# Tuning a minibinder against an RNase H type-1 domain-containing protein

The target is an RNase H type-1 domain-containing protein from Acereae.

Target sequence: MVNSPGFYRVVWHPPTGTNCIKVNVDGCSKGNPGPAGCGGVFRVDNGRYIGAFAANLGFKDSVFAELMGIIMAVELAHSRRWRNLWIESDSTMALKLLTTDSLHKVPAELVDRWLKCKSLVQEMDISCSHVYREGNVVADILANMGLCFPLPVWLECPPAPIHRDLVHDSLGLPRYRIIQSH

Starting binder: MKERVYRKDDRLLALYYVRIDDDDDDDGGGTYRFVATLYRADDDDDDDDSYLVETYDFEKRFADDDDRPFEEFIEEYRDRYDFPEDDVVPVR

Backbone model:
């Protein structure tokens, strides 16, 4: 039996090396299904911000939103010729869909775009990881901000709502996830 | 970084600070970011999720070997959120 202190300590980890770009992605759906958004943040060594996106998805479920976060991250990185990309998500299902040939649970309206996304991935050097949502806070904020935009946006400069959490992540500061026992 | 974590029932209080100075102005002190974060366990029993109730952060300059600002910070936020010393979960 491991001595658990009753919580997980969650830390966002920056990419290492000069050629790796890390993108954290997230999707949200208010009511699931409901008003949905997605977003993501691109960072390089030491957590330095290089750009972000946020998008209104209309009325969708959470699976749609999570996949759109990955799709937009890949499309934006590919168009910028960012070939070495580390994708990080709090959705284990979305990461499984990205790393396998399965189309299980991919919404029918996304299948063609998802398949194109996977073909773009083949032109890139992609790595993936899961993070608890406490280490994905910047992406979560951007996904919810997406609901406020009429069109998808590229954010060259970090918007005010993510400033605190960008600093938090770059400093390697922890967040905590409570282990609830009955 | 210095860190204290307290747990009482379904609540967790994390208190910590870290030096944030970029330049190496070696006058024996630095600028530190203090963070106080309160979490509560999610009602959804299917997930081991917690949610952030609130966070406060601020920056303060003090000597690198001075622990008083941190100990005052701990006392203040324990009192604010009702985490008496004798209810501390042993962490770190």
């Amino acid at each position: 039996m491991v001595n658990s202190p009753g919580f997980y300590r969650v830390v966002w980890h920056p990419p290492t090396g000069t050629n790796c770009i890390k993108v954290n992605v997230d999707g949200c759906s208010k009511g699931n299904p409901g008003p949905a958004g997605c977003g993501g943040v691109f960072r390089v060594d030491n957590g330095r911000y290089i750009g972000a996106f946020a998008a209104n998805l209309g009325f969708k479920d959470s699976v749609f939103a999570e996949l759109m976060g990955i799709i937009m991250a890949v499309e934006l990185a590919h168009s910028r010729r960012w070939r070495n990309l580390w994708i990080e998500s709090d959705s284990t299902m979305a990461l499984k869909l990205l790393t396998t040939d399965s189309l299980h649970k991919v919404p029918a309206e996304l299948v063609d775009r998802w398949l194109k996304c996977k073909s773009l991935v083949q032109e890139m050097d992609i790595s993936c990881s899961h993070v608890y949502r406490e280490g994905n806070v910047v992406a979560d904020i951007l996904a919810n901000m997406g609901l406020c935009f009429p069109l998808p946006v590229w954010l060259e400069c970090p918007p005010a709502p993510i400033h605190r959490d960008l600093v938090h992540d770059s400093l390697g500061l922890p967040r905590y996830r409570i282990i609830q026992s009955h | 970084m210095k860190e204290r974590v307290y747990r009482k029932d379904d609540r967790l209080l994390a208190l910590y600070y870290v030096r944030i100075d970029d330049d190496d102005d070696d006058d024996g002190g630095g600028t530190y970011r203090f963070v106080a974060t309160l979490y509560r366990a999610d009602d959804d029993d299917d997930d081991d999720d917690s949610y952030l109730v609130e966070t406060y952060d601020f920056e303060k300059r003090f000597a690198d070997d001075d622990d008083r600002p941190f100990e005052e910070f701990i006392e203040e936020y324990r009192d604010r959120y009702d985490f008496p010393e004798d209810d501390v979960v042993p962490v770190r």

All structures here are computed rather than measured, so every effect on binding is a prediction.

## Step 1

Q: Binder T37, in strand 3, has no steady target contact. Can I order T37->Q without worrying about losing binding?

A: Yes, predicted binding holds steady. Q37 only grazes target H168, P174 and Y176, probably too lightly to matter. The starting design remains the reference, the design to beat.

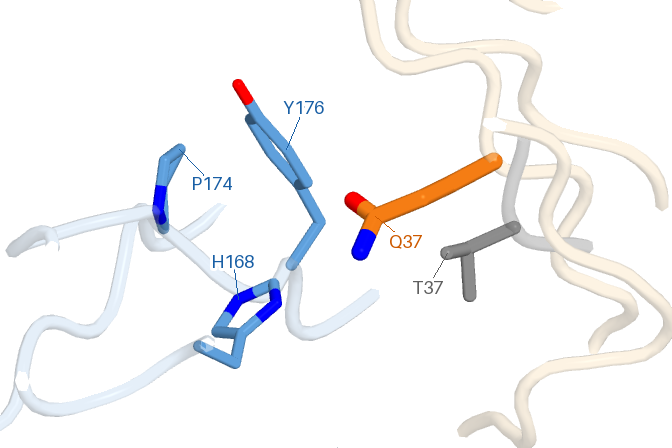
T37->Q beside target H168, P174 and Y176, with the old side chain gray, the new one orange and target residues blue. Here and below, any dashes link polar atoms that lie close in one sampled model; only those that persist from model to model count as bonds in the text.

## Step 2

Q: Binder Y16 (strand 2) rests on target L173 and P174, hydrogen-bonding to the latter's backbone. Binder S50 (strand 4) hydrogen-bonds to target E134 and the I178 backbone. Do Y16->N and S50->T leave affinity intact?

A: No, predicted affinity actually rises sharply, and both mutations enter the reference. N16 still touches target L173 and P174 but hydrogen-bonds to Y176 instead. T50 keeps target I178 and releases E134. The smaller amide may fit better, and threonine may steady its strand, but their contributions cannot be separated.

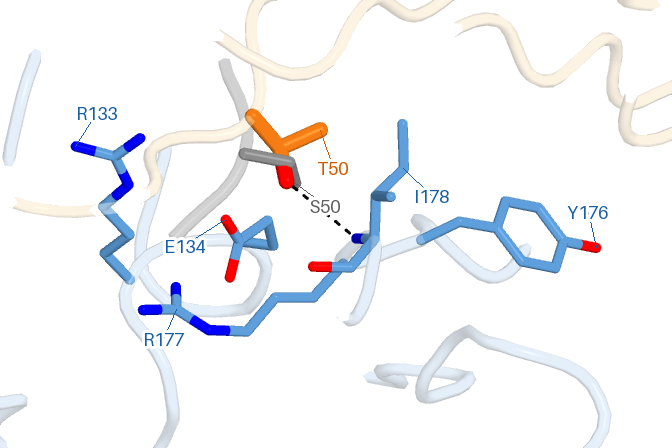
S50->T with target R133, E134, Y176, R177 and I178.

## Step 3

Q: Binder T37 still lacks a steady partner. Which bin fits T37->Q now: stronger binder, weaker binder, or no change?

A: Stronger binder, by prediction, so it joins the reference. Q37 hydrogen-bonds to the target P174 backbone, and binder Y39 regains a bond to the target Y176 backbone lost in step 2. Removing binder Y16 may have freed target P174 for the glutamine, so a neutral mutation can deserve another try once its surroundings change.

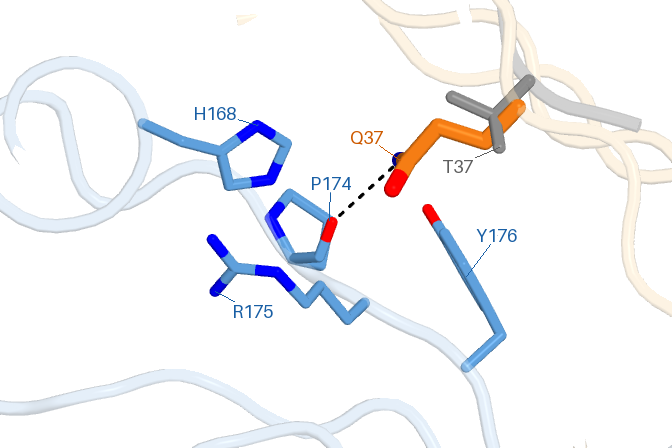
T37->Q with target H168, P174, R175 and Y176.

## Step 4

Q: Binder R7 (strand 1) hydrogen-bonds to the target backbone at G6 and I179. Binder L12 (strand 2) sits against target F7, Y176 and I178, and binder loop residue I20 meets target L171. Is combining R7->W, L12->Q and I20->M harmful or helpful?

A: Very harmful, the prediction suggests. W7 lies against target P5 and I178 without the backbone bonds, Q12 only skims leucine's partners, and M20 keeps target L171. Lost hydrogen bonds and a polar group in a greasy patch are both plausible causes.

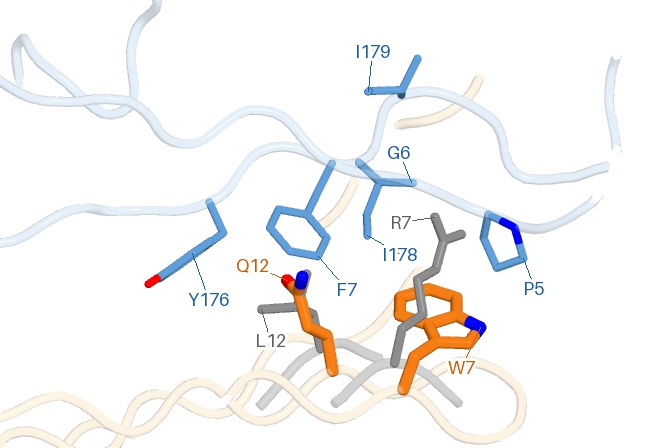
L12->Q and R7->W with target P5, G6, F7, Y176, I178 and I179.

## Step 5

Q: Binder E3 (strand 1) salt-bridges target R9 and hydrogen-bonds to Y176. In the binder's loops, D48 bonds through its backbone to target R177, and V89 touches target P5 and F7. Does the E3->Y, D48->E, V89->D variant retain less affinity than the reference?

A: Yes, it is predicted to retain far less. Y3 touches target R9 but loses both polar links, while E48 and D89 make only faint contact. Any of these losses could contribute.

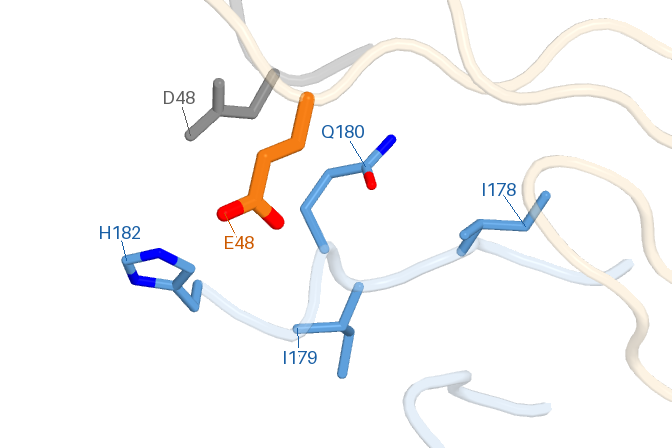
D48->E with target I178, I179, Q180 and H182.

## Step 6

Q: Binder V18, in strand 2, leans on target L171 and L173. Is binding diminished in the V18->T variant?

A: No, modelled binding is undiminished, though the reference keeps valine. Threonine touches both leucines, probably because it has nearly the same shape.

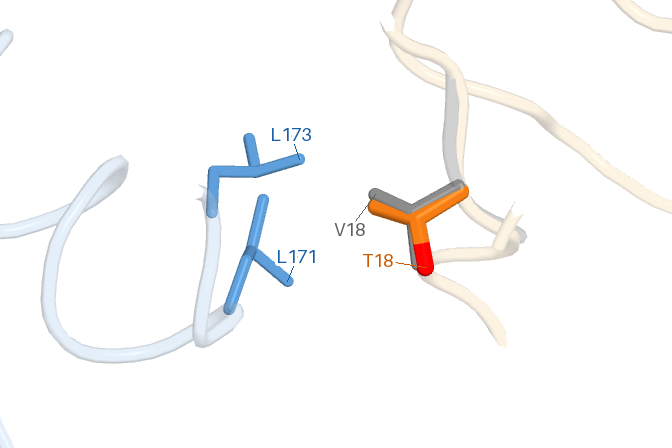
V18->T with target L171 and L173.

## Step 7

Q: Binder V5 (strand 1) contacts target F7 and Y176, and binder I20 contacts target L171. Can I order V5->I with I20->L without losing binding?

A: Yes, binding is expected to hold steady. Both keep their partners, suggesting these spots tolerate similar hydrophobic side chains. Neither is carried forward.

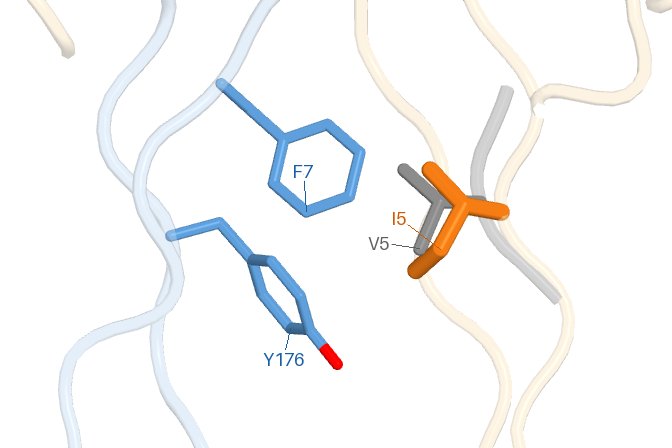
V5->I with target F7 and Y176.

## Step 8

Q: Binder V18 sits against target L171 and L173. Does V18->Y leave affinity intact?

A: No, computed affinity drops steeply. Tyrosine reaches both leucines, but binder N16, I20 and R33 lose contact with target P174, L171 and V167, respectively. The bulky ring probably props the surfaces apart.

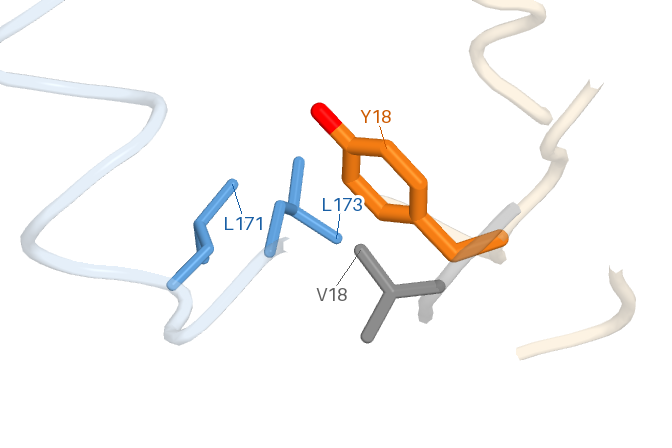
V18->Y with target L171 and L173.

## Step 9

Q: Binder loop residue D42 brushes target Q180. Where does D42->H belong: stronger binder, weaker binder, or no change?

A: No change is predicted, and the reference stands. H42 hydrogen-bonds through its backbone to target Q180, but such a bond in a loop may add little.

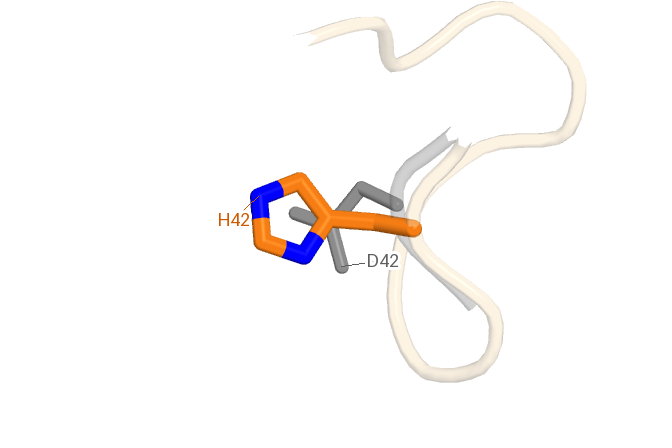
D42->H, with no target residue close enough to draw.

## Step 10

Q: The binder's first residue, M1, lies against target L173 and P174. Is M1->L harmful or helpful?

A: Neither, according to the prediction, so methionine stays. L1 only skims target R9, L173 and P174, suggesting that this terminal contact contributes little.

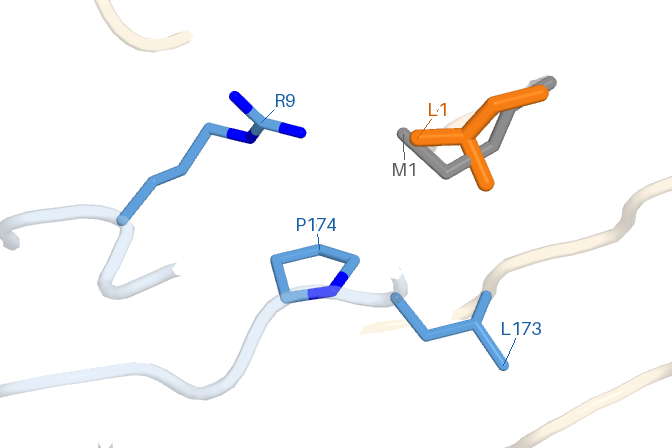
M1->L with target R9, L173 and P174.

## Step 11

Q: Binder Y39 (strand 3) rests on target R175 and Y176 and bonds to the latter's backbone. Binder D48 bonds to target R177. Does the Y39->D, D48->E variant retain less affinity than the reference?

A: Yes, far less in the model. D39 hardly reaches target Y176 and I178, and E48 sits near the similarly negative target D140. Lost aromatic packing and charge repulsion may both matter.

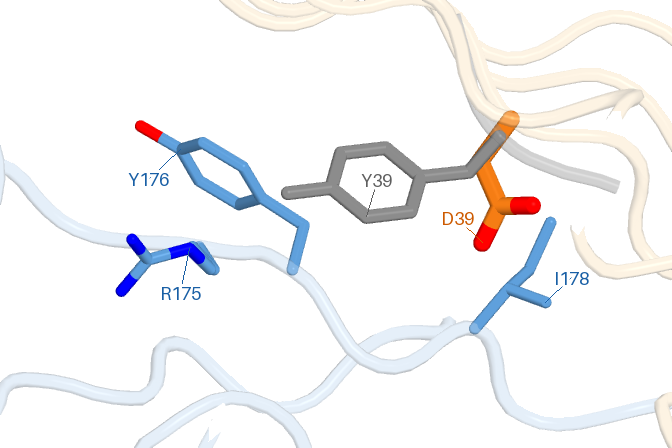
Y39->D with target R175, Y176 and I178.

## Step 12

Q: Binder R7 bonds to target G6 and I179, binder D42 grazes target Q180, and binder loop residue D49 salt-bridges target R133. Is binding diminished with R7->D, D42->N and D49->E?

A: Yes, predicted binding is greatly diminished. The binder cannot be placed reliably, so no contacts explain the result. R7->D is a reasonable suspect, since it reverses the charge and shortens the reach.

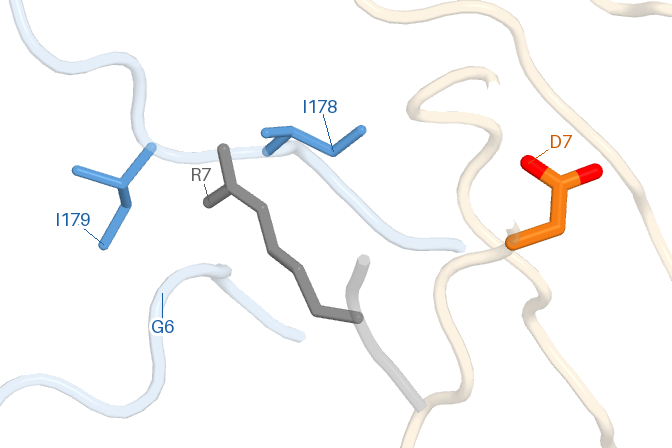
R7->D, overlaid on the reference's pose, with target G6, I178 and I179.

## Step 13

Q: Binder E3 links target R9 and Y176, while binder R40 (strand 3) brushes target I178. Can I order E3->Q with R40->I without worrying about binding?

A: No, binding is predicted to drop. Q3 hydrogen-bonds to target R9 but loses the salt bridge and the Y176 bond. I40 remains marginal, so the missing negative charge seems the likelier cause.

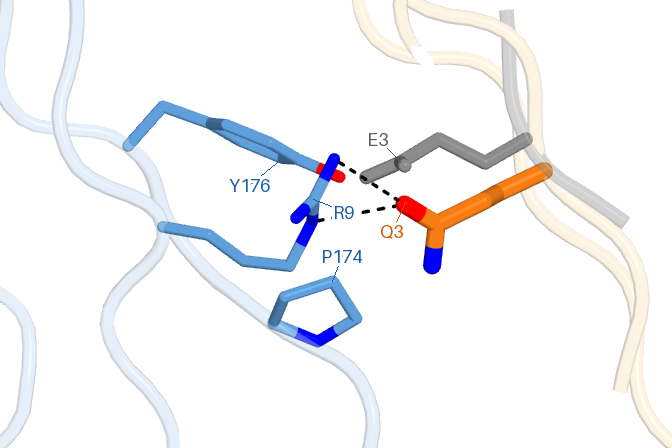
E3->Q with target R9, P174 and Y176.

## Step 14

Q: In binder strand 3, Y39 contacts target R175 and Y176, and A41 meets target I178 and Q180. Binder D57 (strand 4) salt-bridges target R164. Do Y39->F, A41->L and D57->E leave affinity intact?

A: No, predicted affinity falls sharply, and the binder shifts position. F39 keeps its packing without the hydrogen bond, L41 meets target F7 instead, and E57 loses the salt bridge. Binder R7 also loses its bonds to the target backbone. Leucine's bulk may drive the shift, though it is not tested alone.

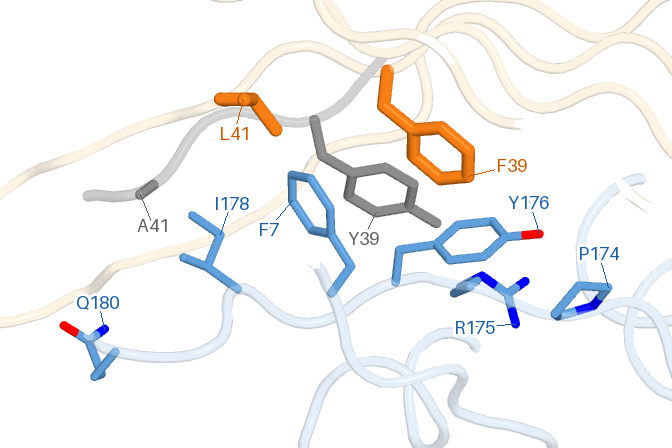
Y39->F and A41->L with target F7, P174, R175, Y176, I178 and Q180.

## Step 15

Q: Binder A14 (strand 2) and Y39 both touch target Y176. Which bin takes A14->L with Y39->F: stronger binder, weaker binder, or no change?

A: A much weaker binder, as modelled. No dependable arrangement emerges, so crowding by leucine and loss of the tyrosine hydroxyl are only possible explanations.

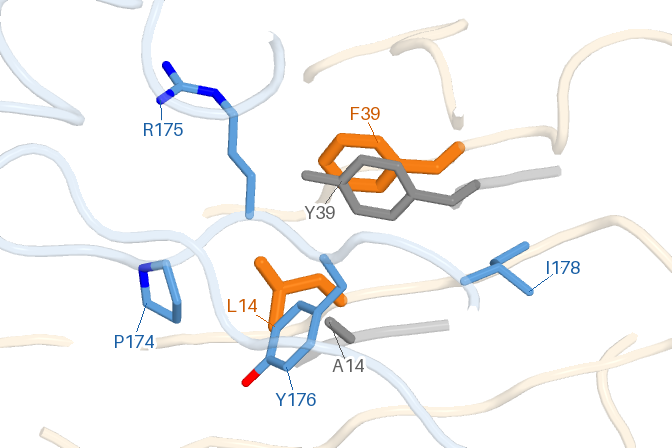
Y39->F and A14->L with target P174, R175, Y176 and I178.

## Step 16

Q: Binder Y17 (strand 2) has no steady target contact, binder D42 grazes target Q180, and binder D49 pairs with target R133. Is combining Y17->Q, D42->S and D49->E harmful or helpful?

A: Helpful, the prediction suggests, and all three enter the reference. Q17 and S42 add no contacts, but E49 salt-bridges both target R133 and R177, despite lying near the negative E134. Binder D47 also gains a backbone bond to target Q180. Glutamate's longer reach may explain the gain, although no variant isolates it, and it does not rescue the step 12 combination.

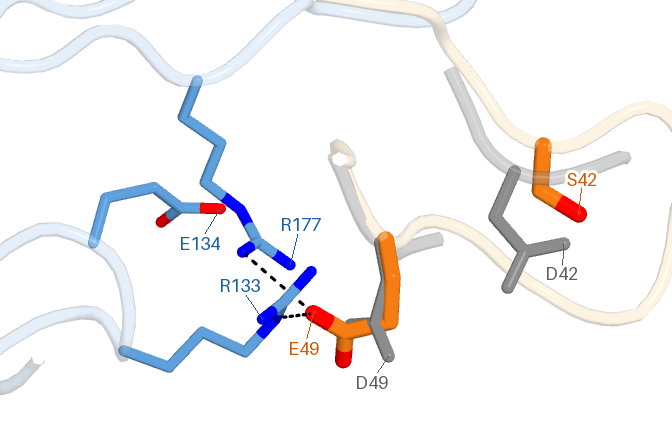
D49->E and D42->S with target R133, E134 and R177.

## Step 17

Q: Binder E3 still holds target R9 and Y176. Does the E3->P variant retain less affinity than the reference?

A: Yes, it is computed to retain less. Proline loses both polar links and may disturb the strand. As in both earlier variants that replace E3, binder Q37 loses its bond to target P174, hinting that these contacts support each other.

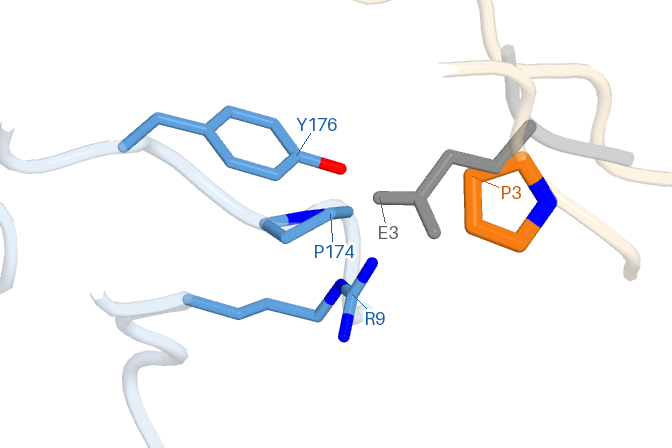
E3->P with target R9, P174 and Y176.

## What this target wants

The best design comes from step 16 and is predicted to bind far better than the start. It carries Y16->N, Y17->Q, T37->Q, D42->S, D49->E and S50->T.

Final binder: MKERVYRKDDRLLALNQVRIDDDDDDDGGGTYRFVAQLYRASDDDDDDETYLVETYDFEKRFADDDDRPFEEFIEEYRDRYDFPEDDVVPVR

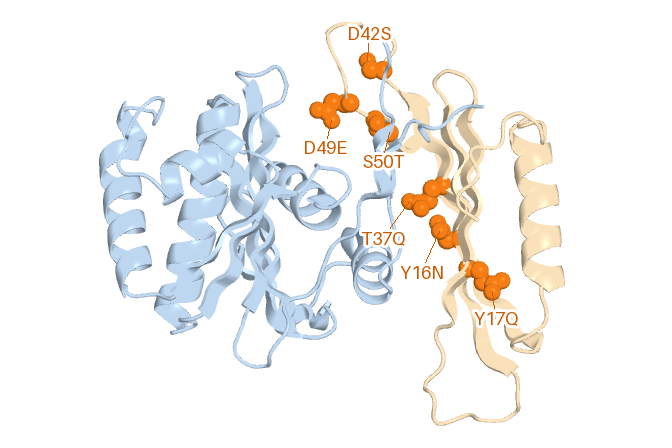
The final complex, with the target pale blue, the binder pale orange and side chains that differ from the start as orange spheres.

The predictions favor compact hydrophobic side chains over two patches: binder V5, L12, A14 and A41 around target F7, Y176 and I178, and binder V18 and I20 around target L171 and L173. Similar shapes are tolerated at binder positions 5, 18 and 20.

They also favor hydrogen bonds to the target backbone from binder R7, Q37, Y39 and T50, with binder N16 bonding to target Y176. Q37 helps only once N16 and T50 are present. Acidic side chains suit the target's arginines: binder E3 faces target R9, binder E49 faces target R133 and R177, and binder D57 faces target R164.

On the binder, the predictions argue against a large ring at position 18 and against replacing E3. Changing R7 or Y39, making L12 polar, and enlarging A14 or A41 also look risky, though that evidence comes only from combined mutations.